The target is a flagellar brake protein from Vibrio, with this sequence: MPITEDAIEELVTLLHPGTKLSATIHFGPDDRYLFSTSYIGCKPGQFLIIDLPPKAKEALIIRKLSNTEIVVRAITNTKLGHIVAFKSTIIVKASTPSALLFLRPPTHFASKPVRQHERHSMDIPAEVKSNDVAYSGRLIDFSASGCAIYIAGENELSSNSVIEVQSDLSDYLPEGVKFSIVNIVKERGGHKLGIKFSDTIEINDELKQALVEHAYLSSRY

The starting design is a minibinder of 64 residues: SDNYTAQELRDLLLKELERYVKETKDEGLKELAGMFIDYIEDDIYDKEELENIRSAMIEELPGI

Predicted starting complex, target first:
């Protein structure tokens, strides 16, 4: 089922300037052009703007674009990691100062969040302890069900191991919550740890305030 | 049944996307698969999140 008018306002919040898009222009049965592009912006209630890269511009130079159907897909970097698709029509191609496509606002869109719980980006000190070895790292995101910690350099940490985690957020966690490494990804001379909590925790008002404050402070750098 | 760890599932999805990029003839679909590769590589995910990404890949990439 298509989403309501309130969901269209949500679509605008999911698309940030620079968001990578896959666009498909439909000219008719078995006549389509698919290209990657980026989201530029919108004027609410009037239009959305996407880039028209040089390769796409050349491929479309002889085609009628006005009122032609377009399907847009985005894999967004929201707190829930939405994967989004919508259908619209092209209003106009602008050529100056650069090539852009103006799209009618869609009446509905489809979305699928990847995450169940919002992730709050941050950059605060954290310590990971495993088998009596302590590693200094940075807490880089936090949600009701887990967090991510970056540790520079070498370590002996492994997936599926239970660890101890300490940070400025530790006092907000209920007693007895255990932390398990579920994924390790190599990154820039170190490792990013995906950590799952043994139970989904409640984000009460005090924790929510701390998450907002730490997310704000990390964005200043 | 499917008994992958998060680490194994991540590796499997990236392998399947890279294969899709090699084999598919549609340049736009190659680019969309590349967007999924970037999405998976740019962050870290648990198993349930990776299952949701897998579901989206199946919906958006014909024949994957």

Every structure and binding outcome here is a computed prediction, and none comes from an assay.

The binder has three helices. Helix 1 meets target N183, I184 and V185 through Q7 and R10. Helix 2 lies across the target's strands, with L32 and M35 against target S22, and F36 and Y39 against target I75. In the following loop, binder D43 pairs with target R115 and R119, while I44 rests among target V185, K192 and G194. Helix 3 covers target V114 and forms salt bridges from E49 to target R115 and R119, and from E60 to target R73.

Each variant makes replacements in the template, meaning the best binder so far, which at first is the starting design.

Problem: What happens with L29M and F36M in helix 2, plus I44E in the loop after it?

Solution: The variant is predicted to destabilize the complex greatly, and no reliable pose emerges. In the template, L29 touches target L34, F36 touches target I75, and I44 lies against target V185 and its neighbors. Putting a charge on that partly nonpolar patch may be costly, but the replacements cannot be judged separately.

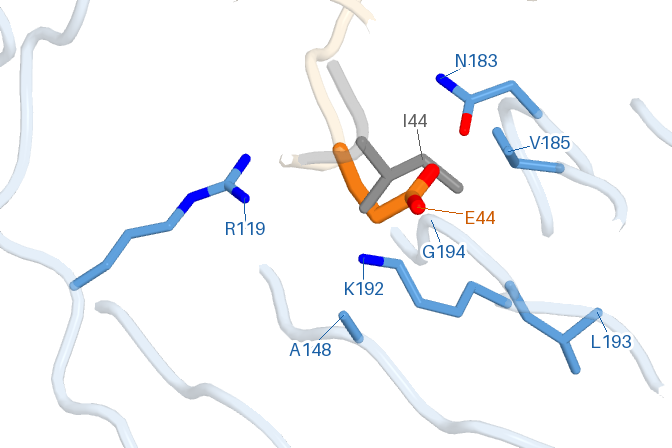
I44E near target N183, V185 and K192, with the old side chain gray, the new one orange and target residues blue. Dashes in these pictures mark polar contacts in a single prediction; the text goes by what most predictions agree on, which may be fewer bonds.

Problem: How does T5S, in the loop before helix 1, fare?

Solution: It is predicted to be tolerated, with essentially no change, and the template stays. Threonine and serine both only graze target N160, so the missing methyl group probably contributes little.

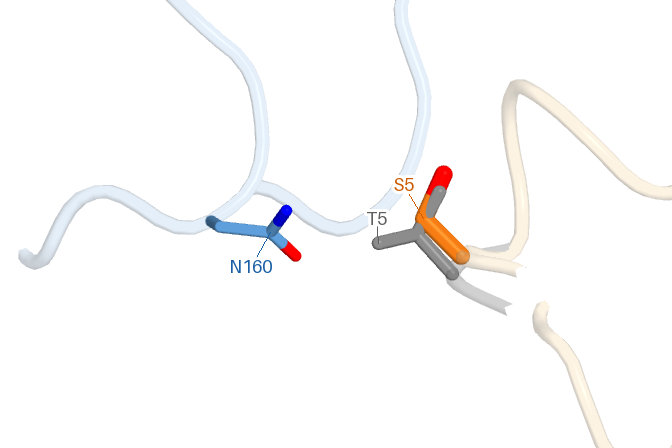
T5S beside target N160.

Problem: What follows from M35V in helix 2 with E49K and I53V in helix 3?

Solution: This variant comes out far behind in the prediction and cannot be placed with confidence. Template M35 spans target K20, L21 and S22, I53 meets target V114, and E49 pairs with target R115 and R119. Lysine could repel those arginines, and the shorter valines could leave gaps.

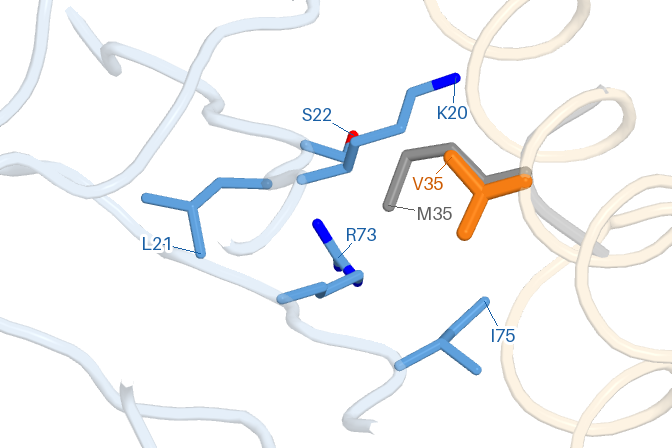
M35V, laid onto the template's pose, near target K20, L21 and S22.

Problem: Suppose helix 2 takes F36M and D38E, and helix 3 takes E48W. What results?

Solution: The set is predicted to be severely damaging, leaving the binding geometry uncertain. It alters the F36 contact with target I75, the D38 salt bridge to target K20 and the E48 hydrogen bond to target Q116. F36M recurs from an earlier poor variant, but again has company, so its role is unresolved.

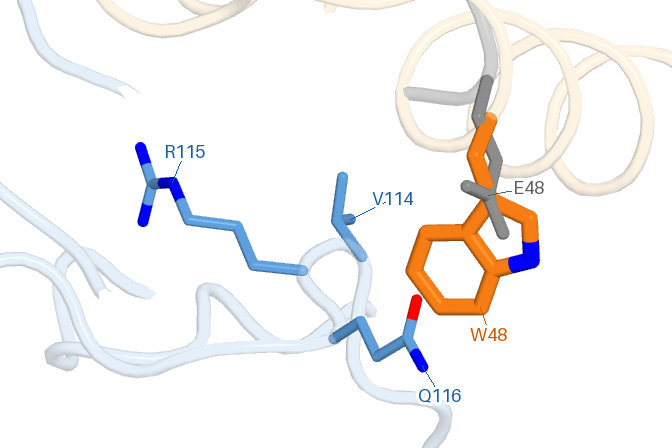
E48W near target V114, R115 and Q116.

Problem: What does the loop replacement I44T do alone?

Solution: It is predicted to stabilize the complex, and this variant becomes the template. Threonine keeps isoleucine's contacts with target V185, K192 and G194, but leaves N183 and L193. Its backbone now hydrogen bonds to target R115 as well as R119, and binder D42 and D43 both gain polar contacts with target K192. A smaller, uncharged polar side chain may let the loop settle better among these basic residues.

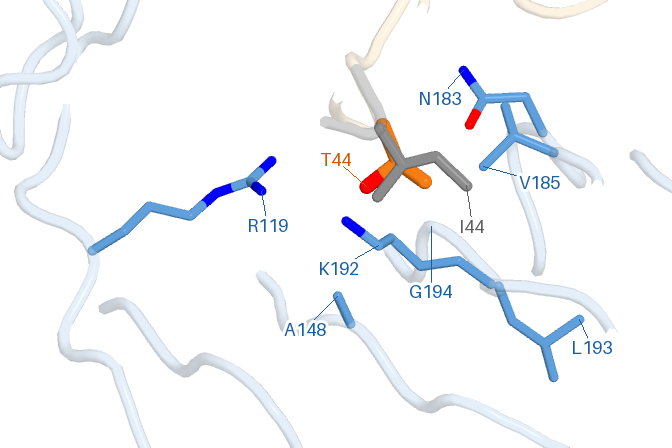
I44T among target R119, V185, K192 and G194.

Problem: Where do Y39Q in helix 2 and the loop replacements D43W and Y45S leave the design?

Solution: It comes out far behind in the prediction. Q39 still touches target I75 but loses G81 and V114. W43 reaches those residues, at the expense of aspartate's salt bridges to target R115, R119 and K192. S45 keeps the backbone bond to target N183 but lacks the ring that covers V114 and R115. The new bulk apparently cannot make up for the lost charge pairing and aromatic contact.

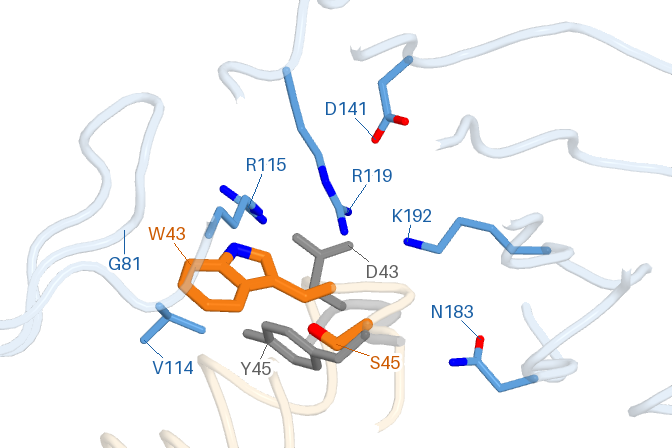
D43W and Y45S near target V114, R115, R119 and N183.

Problem: What is the effect of L32F in helix 2 with E59L and E60F in helix 3?

Solution: The combination is predicted to be strongly advantageous and becomes the template. Where L32 meets only target R73, F32 extends to A74, I75 and I83. F60 exchanges a salt bridge to target R73 for a broad footing on I83, V84, A85, A110 and S111. L59 gives up a salt bridge to target K112 and finds no lasting partner. The rings plausibly help by covering this largely nonpolar strand surface, though no replacement is isolated.

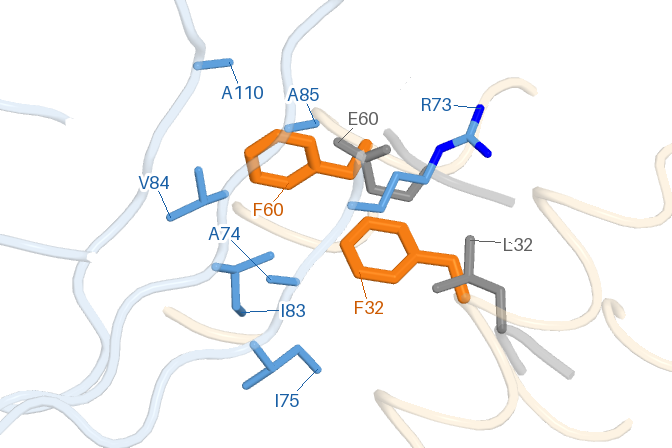
E60F and L32F with target R73, I75, I83 and A85.

Problem: How does the loop replacement Y45F perform with I53Q and S55E in helix 3?

Solution: The variant comes out ahead in the prediction, and all three replacements enter the template. F45 keeps tyrosine's contacts with target V114, R115 and N183, and Q53 stays against target V114. Whereas S55 only brushes target K112, E55 lies along it and forms a salt bridge. That pairing is a plausible source of the gain, although the others may contribute.

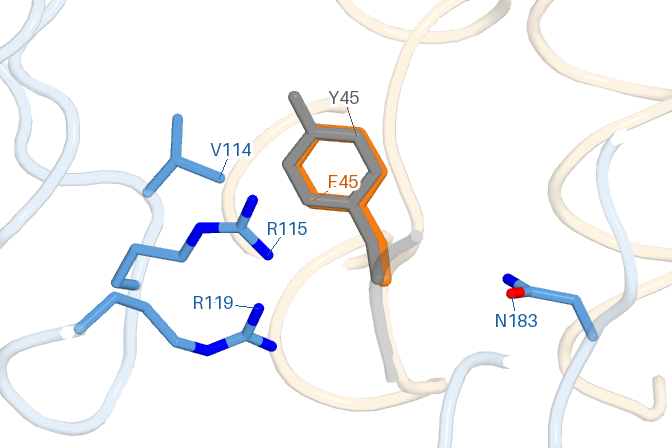
Y45F beside target V114, R115 and N183.

Problem: What if helix 2 carries E31H, F32Y and D42L?

Solution: These are predicted to destabilize the complex sharply, and the model gives no dependable placement. In the template, E31 hydrogen bonds to target S22 and S36, F32 rests on target R73, A74 and I83, and the D42 backbone bonds to target K192. Any of these could be disturbed, but without a pose the cause stays open.

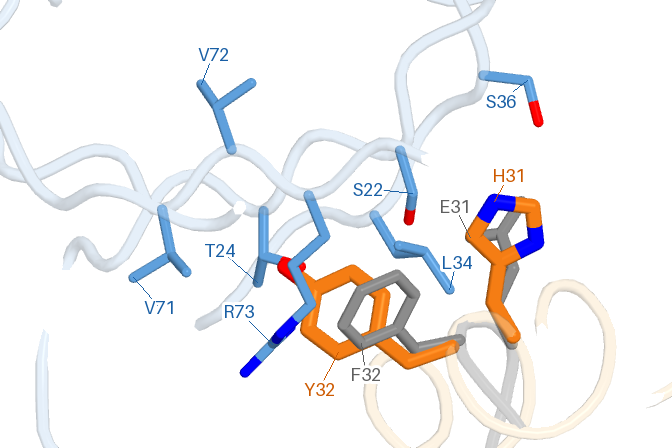
F32Y and E31H, laid onto the template's pose, near target S22, S36 and R73.

Problem: How does the design respond to N52F, L59V and F60I, all in helix 3?

Solution: The change is predicted to be highly damaging, with no trustworthy bound arrangement. Template N52 hydrogen bonds to the backbone of target V114, which a phenylalanine side chain cannot do. Isoleucine may also cover less of the patch around target I83 and A85 than F60 does. Binder L59 has little contact to lose.

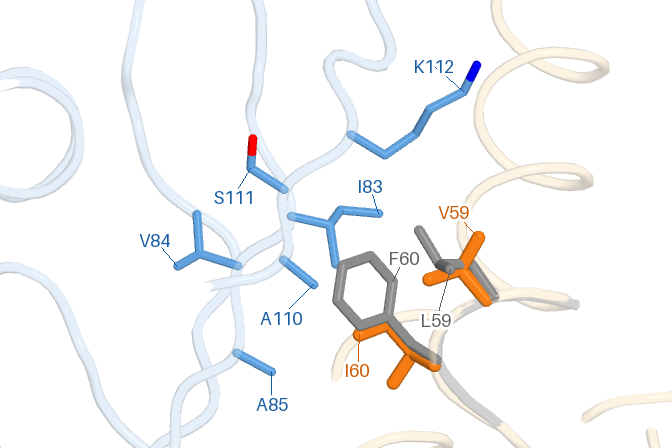
F60I and L59V, laid onto the template's pose, near target I83, A85 and K112.

Problem: What comes of G34Q in helix 2?

Solution: It comes out about level in the prediction and is not carried forward. Neither glycine nor glutamine holds a steady contact with the target, which probably explains the tolerance. Binder N52 gains a hydrogen bond to target Q116, without evident benefit.

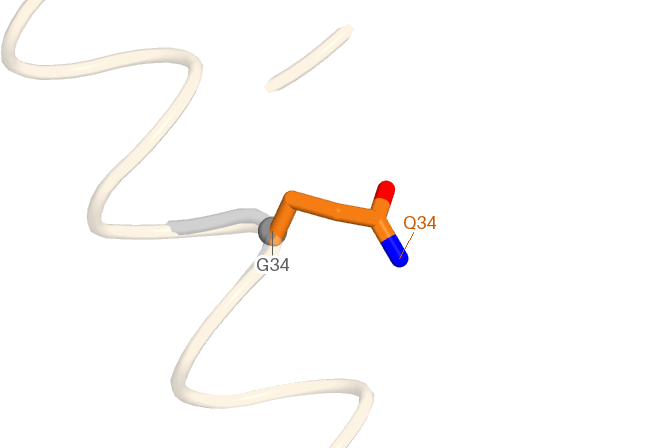
G34Q, with no target residue close enough to be drawn.

Problem: How do the loop replacements T44I and D46W fare with A56W in helix 3?

Solution: Together they are predicted to destabilize the complex substantially. I44 regains contact with target N183. W46 loses aspartate's salt bridge to target K196 but spreads over R119, S145, V182 and nearby residues, while W56 adds target I83 to alanine's contact with K112. The added contacts do not explain the decline. Undoing the favorable I44T and removing a charge pair are possible costs.

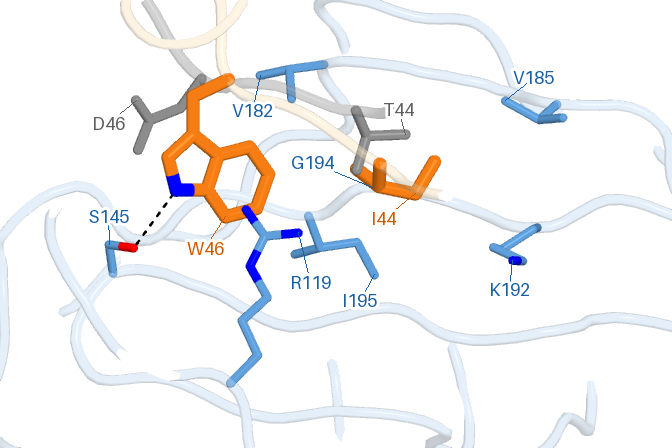
T44I and D46W among target R119, S145, V185 and K192.

Problem: What does F32Y in helix 2 do by itself?

Solution: It is predicted to be severely damaging. The ring leaves target R73, A74 and I83 for K20, L21, S22 and S36, and hydrogen bonds to the backbone of target L21 and T37. The binder shifts, losing the D26 salt bridge to target R32 and the E31 bond to target S22. The added hydroxyl seems ill suited to phenylalanine's site, which may also account for the earlier variant containing F32Y.

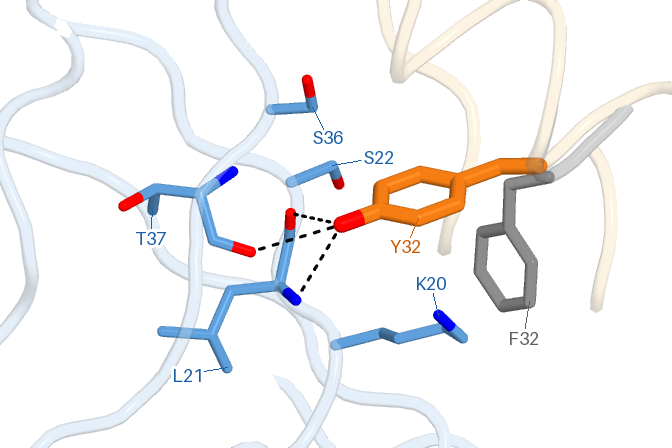
F32Y, with the template laid onto the new pose, near target L21, S22 and T37.

Problem: What results from F32L in helix 2 with E55S and L59V in helix 3?

Solution: The variant comes out far behind in the prediction. L32 touches target S22 in place of R73, A74 and I83, and S55 loses the salt bridge to target K112. Binder position 59 goes from marginal contact to none that persists. This fits useful roles for F32 and E55 without separating them.

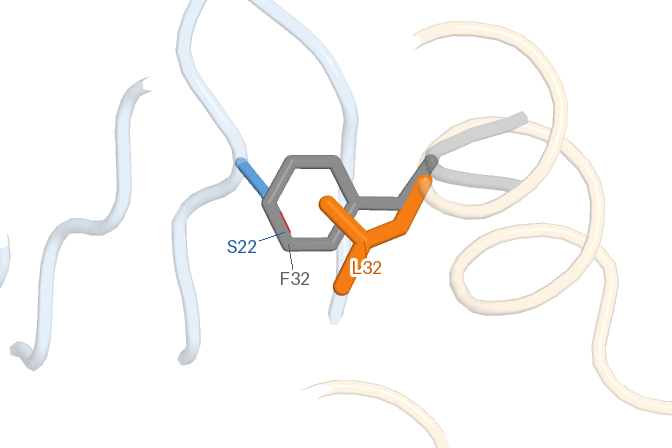
F32L, with the template laid onto the new pose, beside target S22.

Problem: How does M35L in helix 2 compare with the template?

Solution: It is predicted to destabilize the complex greatly. Methionine touches target A74, whereas leucine touches target I75, a small difference that hardly explains so large an effect. Perhaps the flexible, unbranched methionine fits a space that branched side chains cannot, which would also agree with the variant containing M35V.

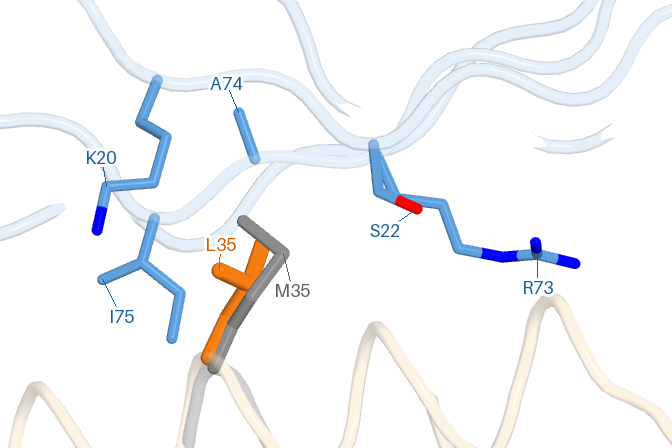
M35L near target S22, A74 and I75.

Problem: What happens with one replacement in each helix, namely R10E, Y39T and E48D?

Solution: The trio is predicted to be very damaging. E10 gains a hydrogen bond to target N183, which arginine only skims. However, T39 keeps target I75 while losing V114, and D48 retains only a faint contact with target Q116. Binder E49 also slips off target V114, so thinner coverage of this target loop may be responsible.

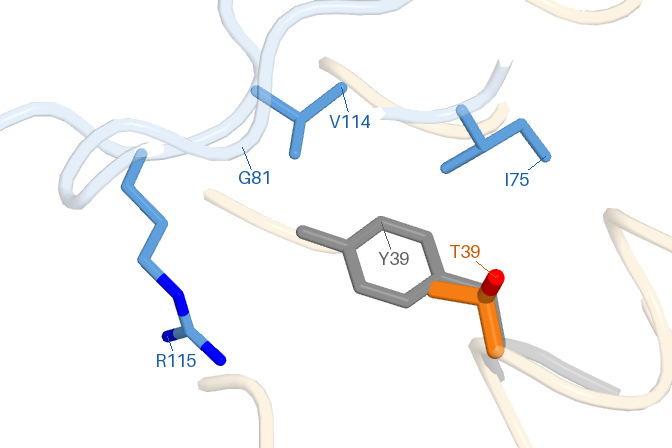
Y39T near target I75, G81 and V114.

Problem: Where does Y39R in helix 2 lead when joined by E49Q and E55D in helix 3?

Solution: This design comes out far behind in the prediction. R39 hydrogen bonds to the backbone of target T76 and G81 but no longer reaches V114. Q49 has a hydrogen bond to target R119 in place of salt bridges to R115 and R119, and the shorter D55 scarcely reaches target K112. Weaker pairing with these basic residues is a likely contributor.

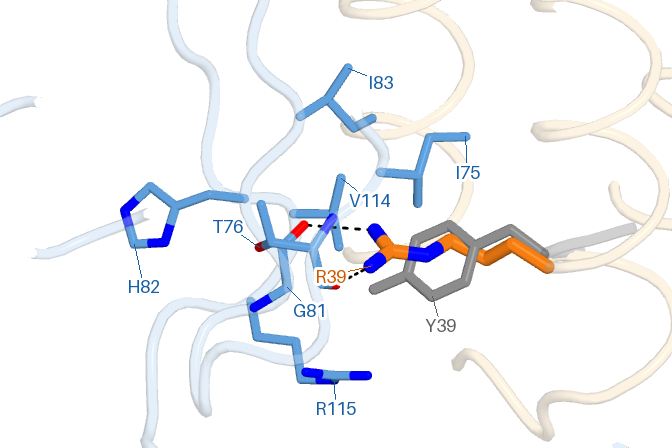
Y39R among target I75, T76, G81 and V114.

Problem: What is the outcome of R10E in helix 1, E31D in helix 2 and L59P in helix 3?

Solution: They are predicted to destabilize the complex severely, so the template stays. E10 again bonds to target N183, while D31 keeps target S22 and L34 but loses the bond to S36. Like leucine, P59 hardly meets the target, yet proline can distort a helix, which might explain why binder E55 no longer lies against target K112. The individual effects remain unknown.

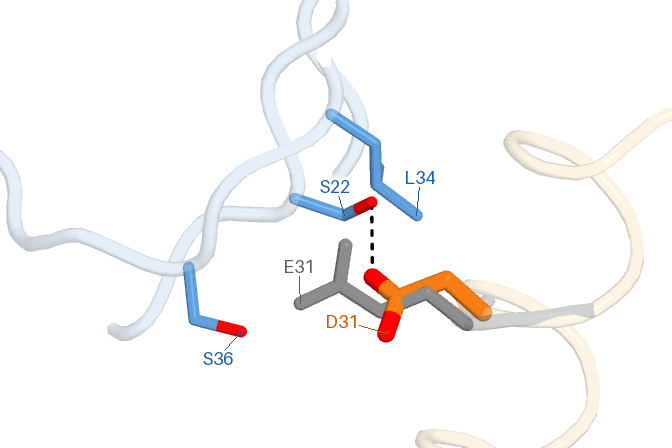
E31D beside target S22, L34 and S36.

The best design overall carries L32F, I44T, Y45F, I53Q, S55E, E59L and E60F. It comes out far ahead of the start in the prediction, with a confidently modelled interface. Its sequence is: SDNYTAQELRDLLLKELERYVKETKDEGLKEFAGMFIDYIEDDTFDKEELENQREAMILFLPGI

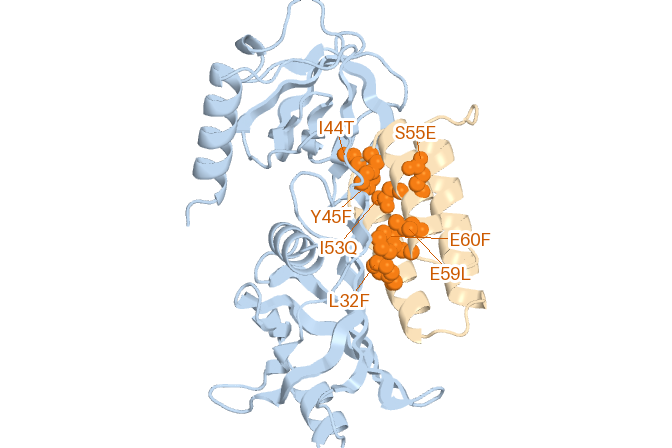
The final complex, with the target pale blue, the binder pale orange and side chains that differ from the start as orange spheres.

For this target, the predictions favor a binder that covers the strand surface around target A74, I75, I83 and A85 with nonpolar side chains. In the best design these are phenylalanines at binder positions 32, 36 and 60 and methionine at 35. Single replacements argue against tyrosine at 32 and leucine at 35, and favor threonine over isoleucine at 44, beside target V185 and K192.

The other preferences rest on combined replacements and are less certain. The predictions favor aromatic rings at binder positions 39 and 45 around target V114, with hydrogen bonds from binder E31 and N52. They also favor acids facing the target's basic residues: binder D43 and E49 toward target R115 and R119, D46 toward target K196, and E55 toward target K112.

Binder positions 5 and 34 tolerate the replacements tried. At the interface, the predictions disfavor variants that remove or shorten those acids, trade the rings for smaller side chains, put tryptophan in the acidic loop or introduce proline into helix 3, even when new contacts appear.